# A minibinder against inosose isomerase

The target is inosose isomerase from Actinomycetes, and the sequence here may be one domain of the protein. Its binding site spans helices and loops, combining aromatic and aliphatic side chains with several arginines and aspartates.

Target sequence: MSTGSPSLACSANTLRRADLDTRVRAAAAAGFTGIGLRVSDYRDAGREDAAIRDLLAEHELRVLELEHTWDWSGAGDPVEDVVFRFADRIGVRQLNVPMFVDHPVATLVRGFAGLCDRAAAHGLLIGLEFLPYAHVRTLPAAAEIVGSADRPNGGLVIDLWHWFRSGATPADLQHVPADTIHSVQLCDVAPRAEADLMNEARHRRLLPGQGAGDTTAVLDALAAHGVRSPASVEVFSDVLDSSPAETAARLAFRAGAAVLERSSFTPTDRSPADEERTG

The starting design is a helical minibinder of 70 residues: MTLREIVDEIIKKAESPIEAVEMLRDYIYENKPFDDDVEEGLIYLMIMKAAKVPEARKKLKELYFEILVE

This is the structural model for those sequences.
């Protein structure tokens, strides 16, 4: 591993057809220093905390992100017990959360605040994603929820696919505190959006810098805004699914590293949010 | 057929969101193992049908937990 290589995590979804052992080995061999997990990885590893920890330690990978709970708007989700066990037993920086249910904003604010409070006991950051094909569809909408909930461990995940397809621009960052952006997920988009955005988002993402998104410009805008966060490469792709996991991981790492090298954004393993949550 | 296409057929045939979730549950248990992304099918049904009915939403979350987590 080169000491000059950028710090990047490999999303579980970039290698979504591979089992956990294969994903860890492929990500490490490609040069990633972090990894994303899914809650199903815990079951698929036979619910063996030590097996997961030992595998990660062997390959010197840290878990950046865990995907995800489905509905955090009310009373707890049974998935949360598994999430908090991951945080306690394995170590995970953050839980990424979408919202697939159309709730009033006041309900979402209370639910997000509650989730953040429960997660804080486990040292876990909560990152809200906006998704143009679901309910919380835009960066300003997600930022309103995070800001109104006003929790030290609550923040945003900026997935560049959702940035491009929601029509986000750097102006949307104007009222978003930089230290509430927990992480950035790298990918790219084809020149034209498909009519079925969910299908495009889950099957036809492109590697960072290899599409029509101006990935470098978005990274520059985040850096200029003062964002200091980790990054992952999250590319849901039927094309990558058909490749050997080691090949897909190398392509993902190289593409992510290349766009970072061309940008002013430098991923970091720590952010101001990480430091504050210890308080 | 992909699980996504099966969910489209379930949406057409089901008389209610609760029934749609039950039909998907039956299909998944009768047709394991899958090559398809099971989570995608569950998310798709949530967005298209189950989210508007609290009991259906709850049952779909339970199915997710059984299939992918438990």
């Amino acid at each position: 591993m080169s000491t000059g290589s950028p710090s990047l995590a490999c999303s579980a979804n970039t290698l979504r057809r591979a089992d956990l052992d294969t994903r860890v080995r492929a990500a490490a061999a490609a040069g990633f220093t972090g990894i994303g997990l899914r809650v199903s990885d815990y079951r698929d590893a036979g619910r063996e905390d030590a097996a997961i920890r030992d595998l990660l330690a062997e390959h010197e990978l840290r878990v950046l992100e865990l995907e995800h709970t489905w509905d955090w708007s009310g009373a707890g989700d049974p998935v949360e017990d598994v999430v908090f066990r991951f945080a306690d037993r394995i170590g995970v920086r953050q839980l990424n959360v979408p919202m697939f249910v159309d709730h009033p904003v006041a309900t979402l604010v209370r639910g997000f605040a509650g989730l953040c409070d429960r997660a804080a006991a486990h040292g876990l950051l909560i990152g809200l994603e906006f998704l143009p094909y679901a309910h919380v569809r835009t960066l300003p909408a997600a930022a309103e929820i995070v800001g109104s909930a006003d929790r030290p461990n609550g923040g945003l995940v900026i997935d560049l696919w959702h940035w491009f397809r929601s029509g986000a621009t750097p102006a949307d960052l104007q009222h978003v505190p930089a230290d509430t952006i927990h992480s950035v997920q790298l990918c790219d988009v084809a020149p034209r959006a498909e009519a079925d955005l969910m299908n495009e988002a889950r099957h036809r993402r492109l590697l960072p810098g290899q599409g029509a998104g101006d990935t470098t410009a978005v990274l520059d805008a985040l850096a200029a805004h003062g964002v200091r966060s980790p990054a992952s490469v999250e590319v849901f792709s039927d094309v990558l699914d058909s490749s050997p996991a080691e090949t897909a991981a190398r392509l993902a790492f190289r593409a992510g590293a290349a766009v970072l090298e061309r940008s002013s954004f430098t991923p970091t393993d720590r952010s101001p949010a990480d430091e504050e949550r210890t308080g | 057929m992909t699980l996504r296409e099966i969910v489209d057929e379930i949406i057409k045939k089901a008389e209610s969101p609760i029934e749609a979730v039950e039909m998907l549950r039956d299909y998944i248990y009768e047709n394991k193992p899958f090559d398809d992304d099971v989570e995608e099918g569950l998310i798709y049904l949530m967005i298209m049908k189950a989210a508007k009915v609290p009991e259906a939403r709850k049952k779909l979350k339970e199915l997710y937990f059984e299939i992918l987590v438990e």

Helix 3 of the binder lies against the target's W70, F100 and M198, with acidic residues near its start reaching the target's R202 and H203. Helix 4 covers the target's V39, P78, V79 and V82, and backbone groups at the end of the binder hydrogen-bond to the target's R43 and R47.

All structures and binding outcomes here are computed predictions, and none comes from an assay. Each mutant is made from, and compared with, the best design so far, called the template.

## L68E

Replacing L68 in binder helix 4 with glutamate is predicted to destabilize the complex severely. The leucine only grazes the target's V39, S40 and R43, yet the mutant has no reliable placement on the target. Although a glutamate might pair with R43, the cost of bringing a charge beside a nonpolar surface may outweigh any such attraction. The template keeps L68.

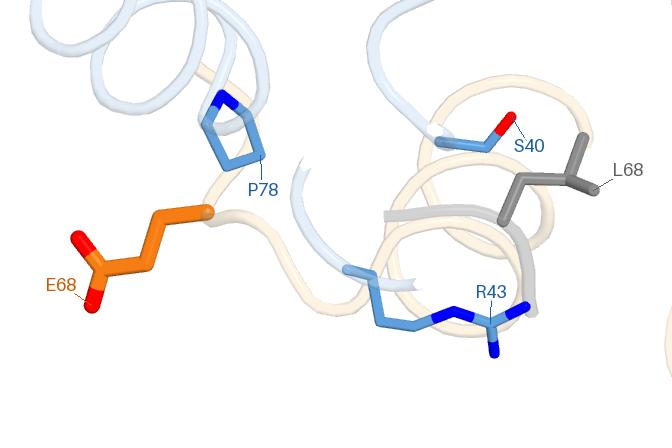
L68E laid onto the template's pose, with the old side chain in gray, the new one in orange and the target's S40, R43 and P78 in blue. In every panel, a dashed line is a polar contact in that particular model; some don't hold up in repeat predictions, and the text doesn't count them.

## E40A+E70D

The predicted effect of E40A+E70D is strongly negative. In the template, E40 of helix 3 rests against the target's R202 and H203 and hydrogen-bonds to the histidine, while the binder's terminal E70 bonds through its backbone to the target's R47. No dependable bound structure emerges for the mutant. Alanine cannot replace a polar side chain, whereas aspartate retains both charge and backbone, so E40A is the likelier cause, but neither change is tested alone. Both are dropped.

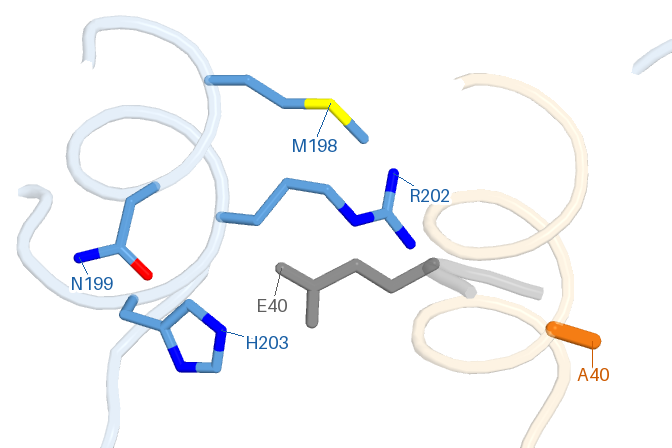
E40A on the template's pose, beside the target's M198, N199, R202 and H203.

## V69Y

With V69Y, near the end of helix 4, the binder is predicted to bind more weakly. Valine sits against the target's V39 and V82 and makes a backbone hydrogen bond to its R47. Tyrosine gives these up and leans on the target's R43. The binder's L68 gains contact with target S40, but its M46 leaves target W70 and its E70 loses the bond to target R47. The ring is probably too large for the space valine fills, and V69 stays.

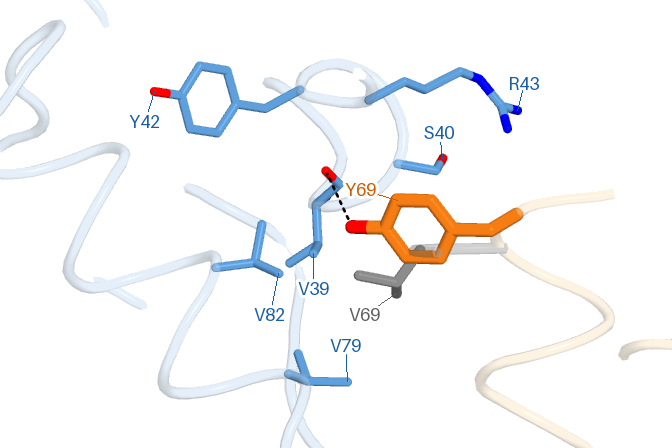
V69Y among the target's V39, R43, V79 and V82.

## F65Y

F65Y adds only a hydroxyl to helix 4, yet the mutant is predicted to bind much more weakly. Either ring contacts the target's P78 and V79, but with tyrosine the binder shifts. Its Y44, L45 and I47 pick up the target's F100, M198 and W70, respectively, while its E40 loses the packing against target R202 and H203 and the hydrogen bond to H203. The hydroxyl may be hard to accommodate on this nonpolar patch, and the new packing apparently does not compensate. The change is discarded.

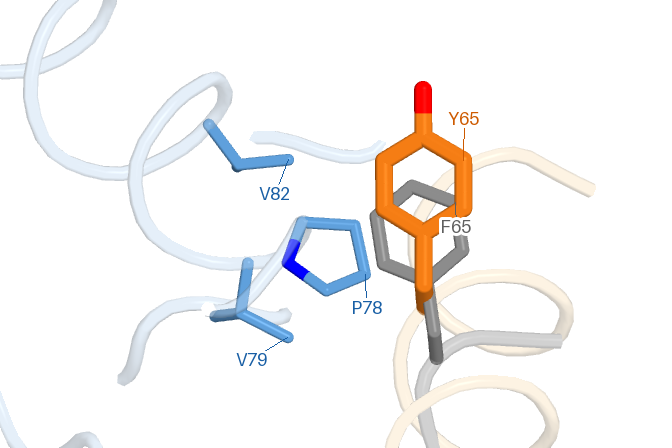
F65Y with the target's P78, V79 and V82.

## L42M

In helix 3, L42M has a large negative predicted effect. Leucine lies against the target's W70, and with methionine the binder cannot be placed with confidence. Both side chains are hydrophobic, so the difference may be one of shape, with branched leucine suiting the indole ring better than a longer, flexible chain. The contacts alone do not explain so large a loss. L42 is retained.

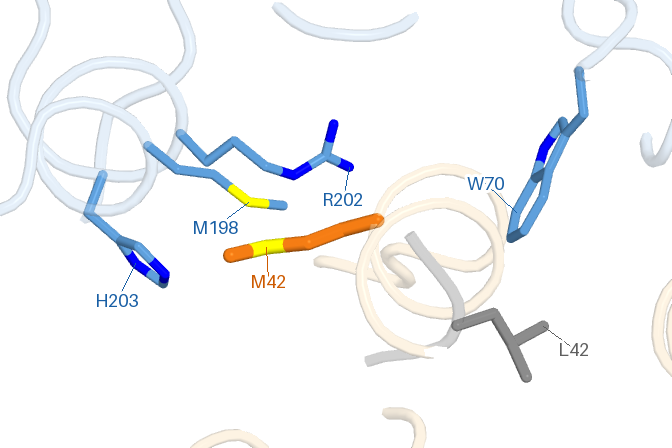
L42M overlaid on the template's pose, near the target's W70, M198, R202 and H203.

## D35E

D35E, at the start of helix 3, is predicted to destabilize the complex greatly. The aspartate has a backbone hydrogen bond with the target's R17, while the mutant's binding mode is uncertain. Glutamate keeps the charge and could make the same bond, so that contact offers no explanation. One possibility is that the shorter aspartate caps the helix better, as it often does at helix starts. The template is unchanged.

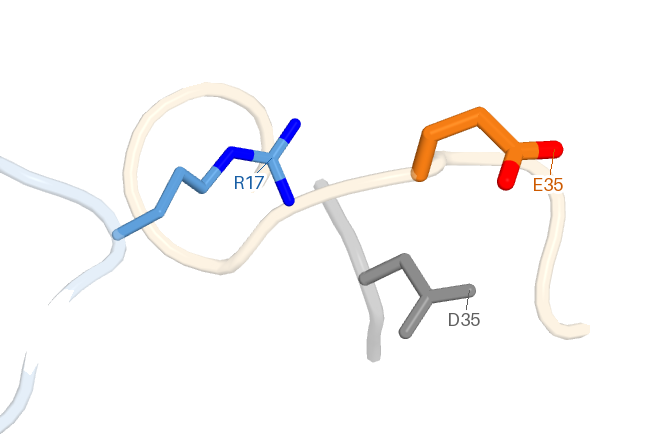
D35E on the template's pose, next to the target's R17.

## I18M+L42M

The double mutant I18M+L42M is predicted to bind far more weakly. The binder's I18, in helix 2, has no lasting contact with the target, whereas its L42 touches target W70. Again the mutant yields no trustworthy complex. L42M alone is enough to produce such a result, so I18M offers no evident rescue, and its own effect is unknown. Neither change is kept.

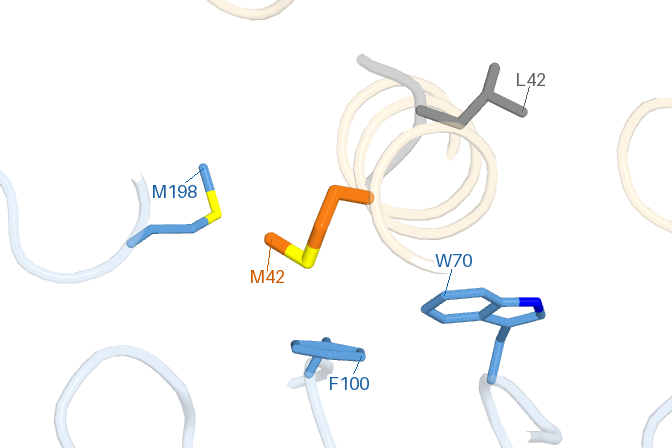
L42M with the target's W70, F100 and M198.

## M46D

For M46D, in helix 3, the predicted effect is sharply negative. Methionine rests on the target's W70, and the aspartate mutant finds no well-defined position. A short, charged side chain probably both removes packing against the indole and pays to shed its water in nonpolar surroundings. Aspartate is also a poor fit within a helix. M46 remains.

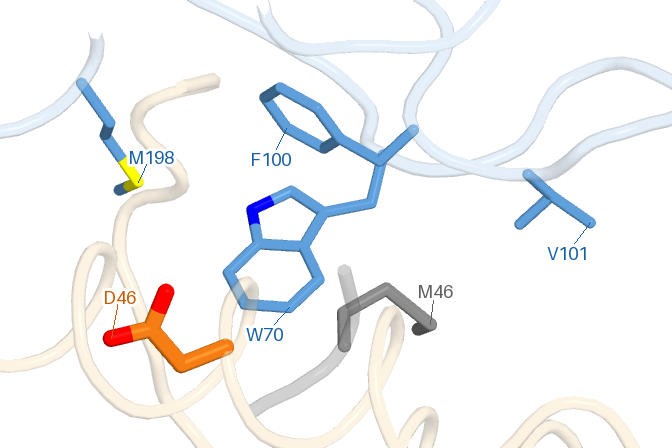
M46D laid onto the template's pose, among the target's W70, F100, V101 and M198.

## V69E

V69E is predicted to make the complex much less stable. Where valine fits against the target's V39 and V82, glutamate leaves the binder without a credible bound arrangement, despite the target's nearby R43 and R47. Together with V69Y, this suggests that the position needs a compact, nonpolar side chain. The template keeps its valine.

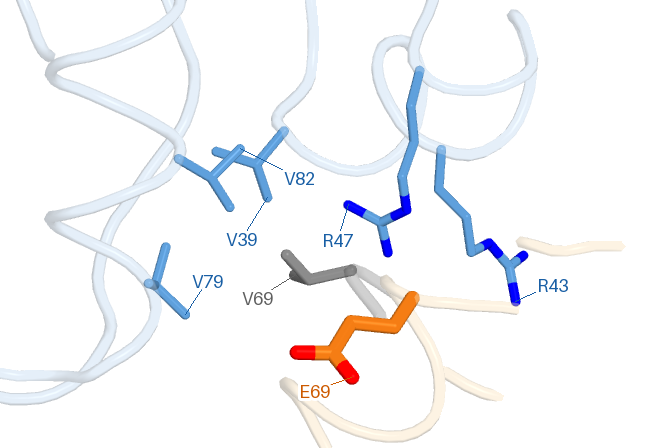
V69E on the template's pose, with the target's V39, R43, R47 and V82.

## I43F

Much weaker binding is predicted for I43F, in the middle of helix 3. Isoleucine contacts the target's W70, F100 and M198. Phenylalanine keeps W70 and F100 but trades M198 for the target's H68. The binder's K61 now reaches target W70, but its L42 loses that ring and its E40 no longer packs against target H203. The extra bulk seems to disturb its neighbours' fit, even though aromatic partners surround it. The change is not adopted.

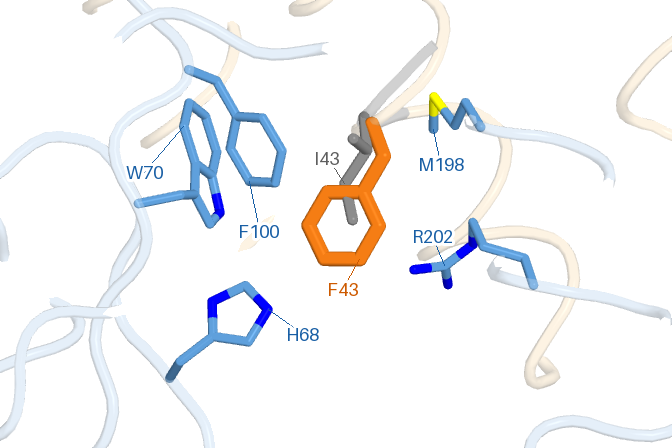
I43F among the target's H68, W70, F100 and M198.

## L68F

L68F is predicted to stabilize the complex. Leucine brushes the target's V39, S40 and R43, and phenylalanine makes similarly light contact with S40 and R43. Elsewhere, the binder's D37 gains a salt bridge to the target's R17. The local contacts do not explain the gain, though the broader ring may seat the binder in a way that favors this distant pairing. This mutant becomes the template.

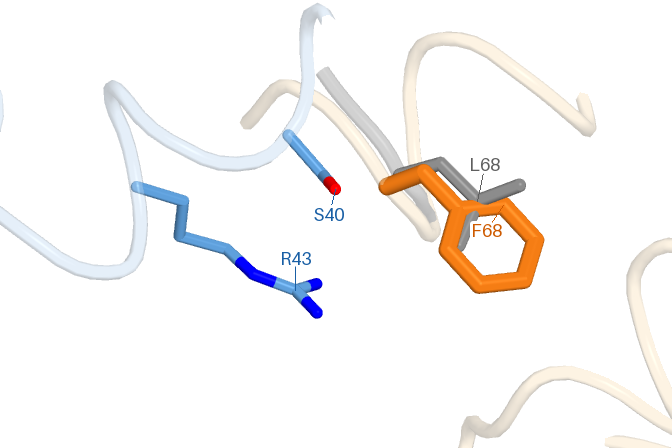
L68F beside the target's S40 and R43.

## I47L

I47L, in helix 3, leaves predicted binding about the same. In the template, isoleucine touches the target's F100, Y133 and A134, whereas leucine touches its W70, F100 and V101. The salt bridge from binder R57 to target D71 is lost. One set of hydrophobic contacts appears to substitute for another, suggesting some tolerance of side-chain shape here. With no clear gain, I47 stays.

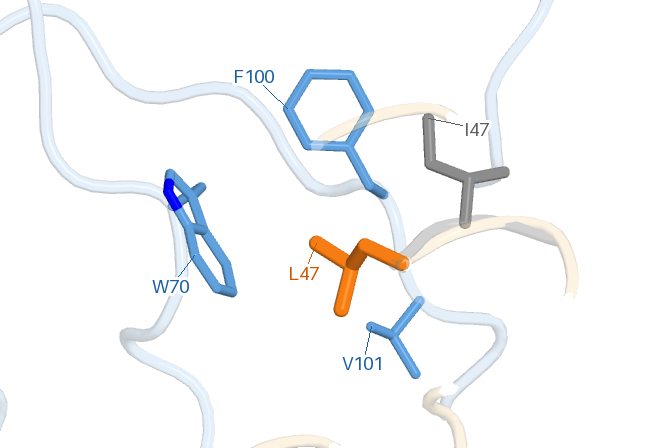
I47L with the target's W70, F100 and V101, the old binder laid onto the new pose.

## Y64H+F68L

Combining Y64H+F68L in helix 4 has a strongly negative predicted effect. Tyrosine spans the target's V39, W70 and V79, while the smaller, more polar histidine holds only W70, through packing and a hydrogen bond. Leucine at binder position 68 settles against target V39 in place of the ring's light contacts with target S40 and R43, and binder D36 gains a hydrogen bond to target S40.

F68L undoes a favorable change and probably accounts for some of the loss. Reduced nonpolar coverage at position 64 may add to it, but Y64H is not tested alone. The template keeps Y64 and F68.

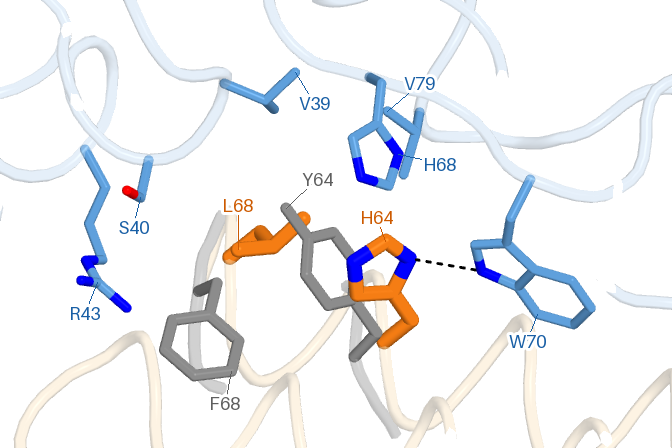
Y64H+F68L with the target's V39, S40, R43, W70 and V79.

## F68D

The F68D mutant is predicted to bind far more weakly. Phenylalanine only skims the target's S40 and R43, but with aspartate there is no reliable model of the complex. This echoes L68E: acidic side chains of either length fare badly, so the position appears to need nonpolar character despite its light contacts. F68 is retained.

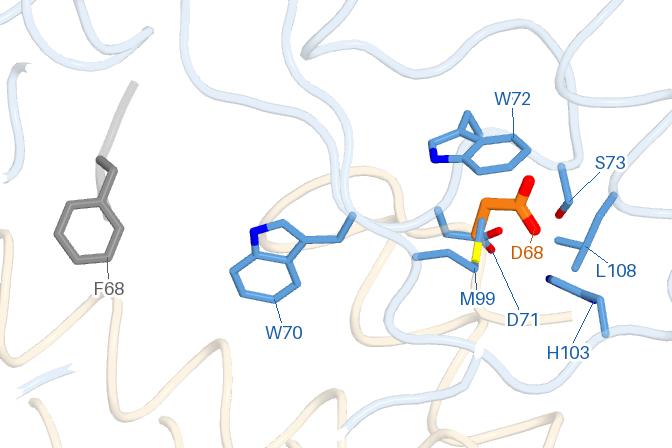
F68D laid onto the template's pose, with target residues including W70, D71, W72 and S73.

## K59L+I67W

With K59L+I67W, both in helix 4, the binder is predicted to bind more tightly. Position 59 has no persistent target contact as lysine or leucine, and position 67 keeps its backbone hydrogen bond to the target's R43. The new contacts arise at binder D36, which packs and forms a salt bridge with target R17, while also approaching the like charge of target D241.

The changes may act indirectly, through the packing or seating of helix 4. Their own contacts do not explain the gain, and neither can be credited separately. Both are carried forward.

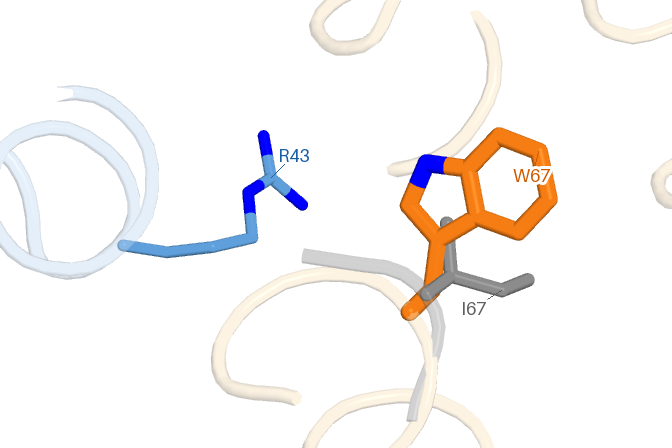
I67W beside the target's R43.

## The design with K59L+I67W+L68F

The best design overall carries K59L+I67W+L68F. It is predicted to bind much more tightly than the starting design, and its interface is modelled with confidence.

Final sequence: MTLREIVDEIIKKAESPIEAVEMLRDYIYENKPFDDDVEEGLIYLMIMKAAKVPEARKLLKELYFEWFVE

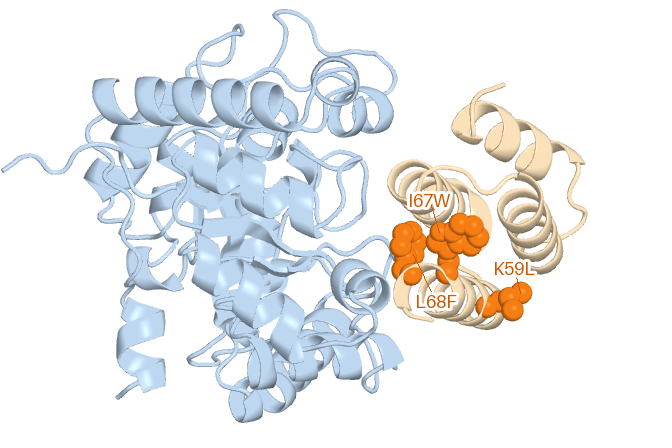
The whole final complex, with the target in pale blue, the binder in pale orange and the side chains of K59L+I67W+L68F as orange spheres.

## What this target wants from a binder

The predictions favor a closely fitted hydrophobic face on helix 3, with binder I43, M46 and I47 covering the target's W70, F100, V101 and M198. Binder position 47 accepts leucine, but phenylalanine at 43 and aspartate at 46 are strongly disfavored. Leucine is preferred to methionine at 42, although L42 is not among the final contacts.

On helix 4, they favor binder Y64 against target W70 and V79, phenylalanine over tyrosine at 65 against target P78 and V79, and a compact valine at 69 against target V39 and V82. Phenylalanine is the best residue tried at binder position 68, and L59 and W67 are favored as a pair.

Around this core, the modelled interface uses acidic residues early in helix 3: binder D36 and D37 pair with target R17, and binder E39 and E40 engage target R202 and H203. Both predicted gains coincide with a new salt bridge to R17. The predictions favor keeping the binder's D35 and probably E40, and avoiding acids at 46, 68 and 69, aromatic bulk at 43 and 69, and a hydroxyl at 65.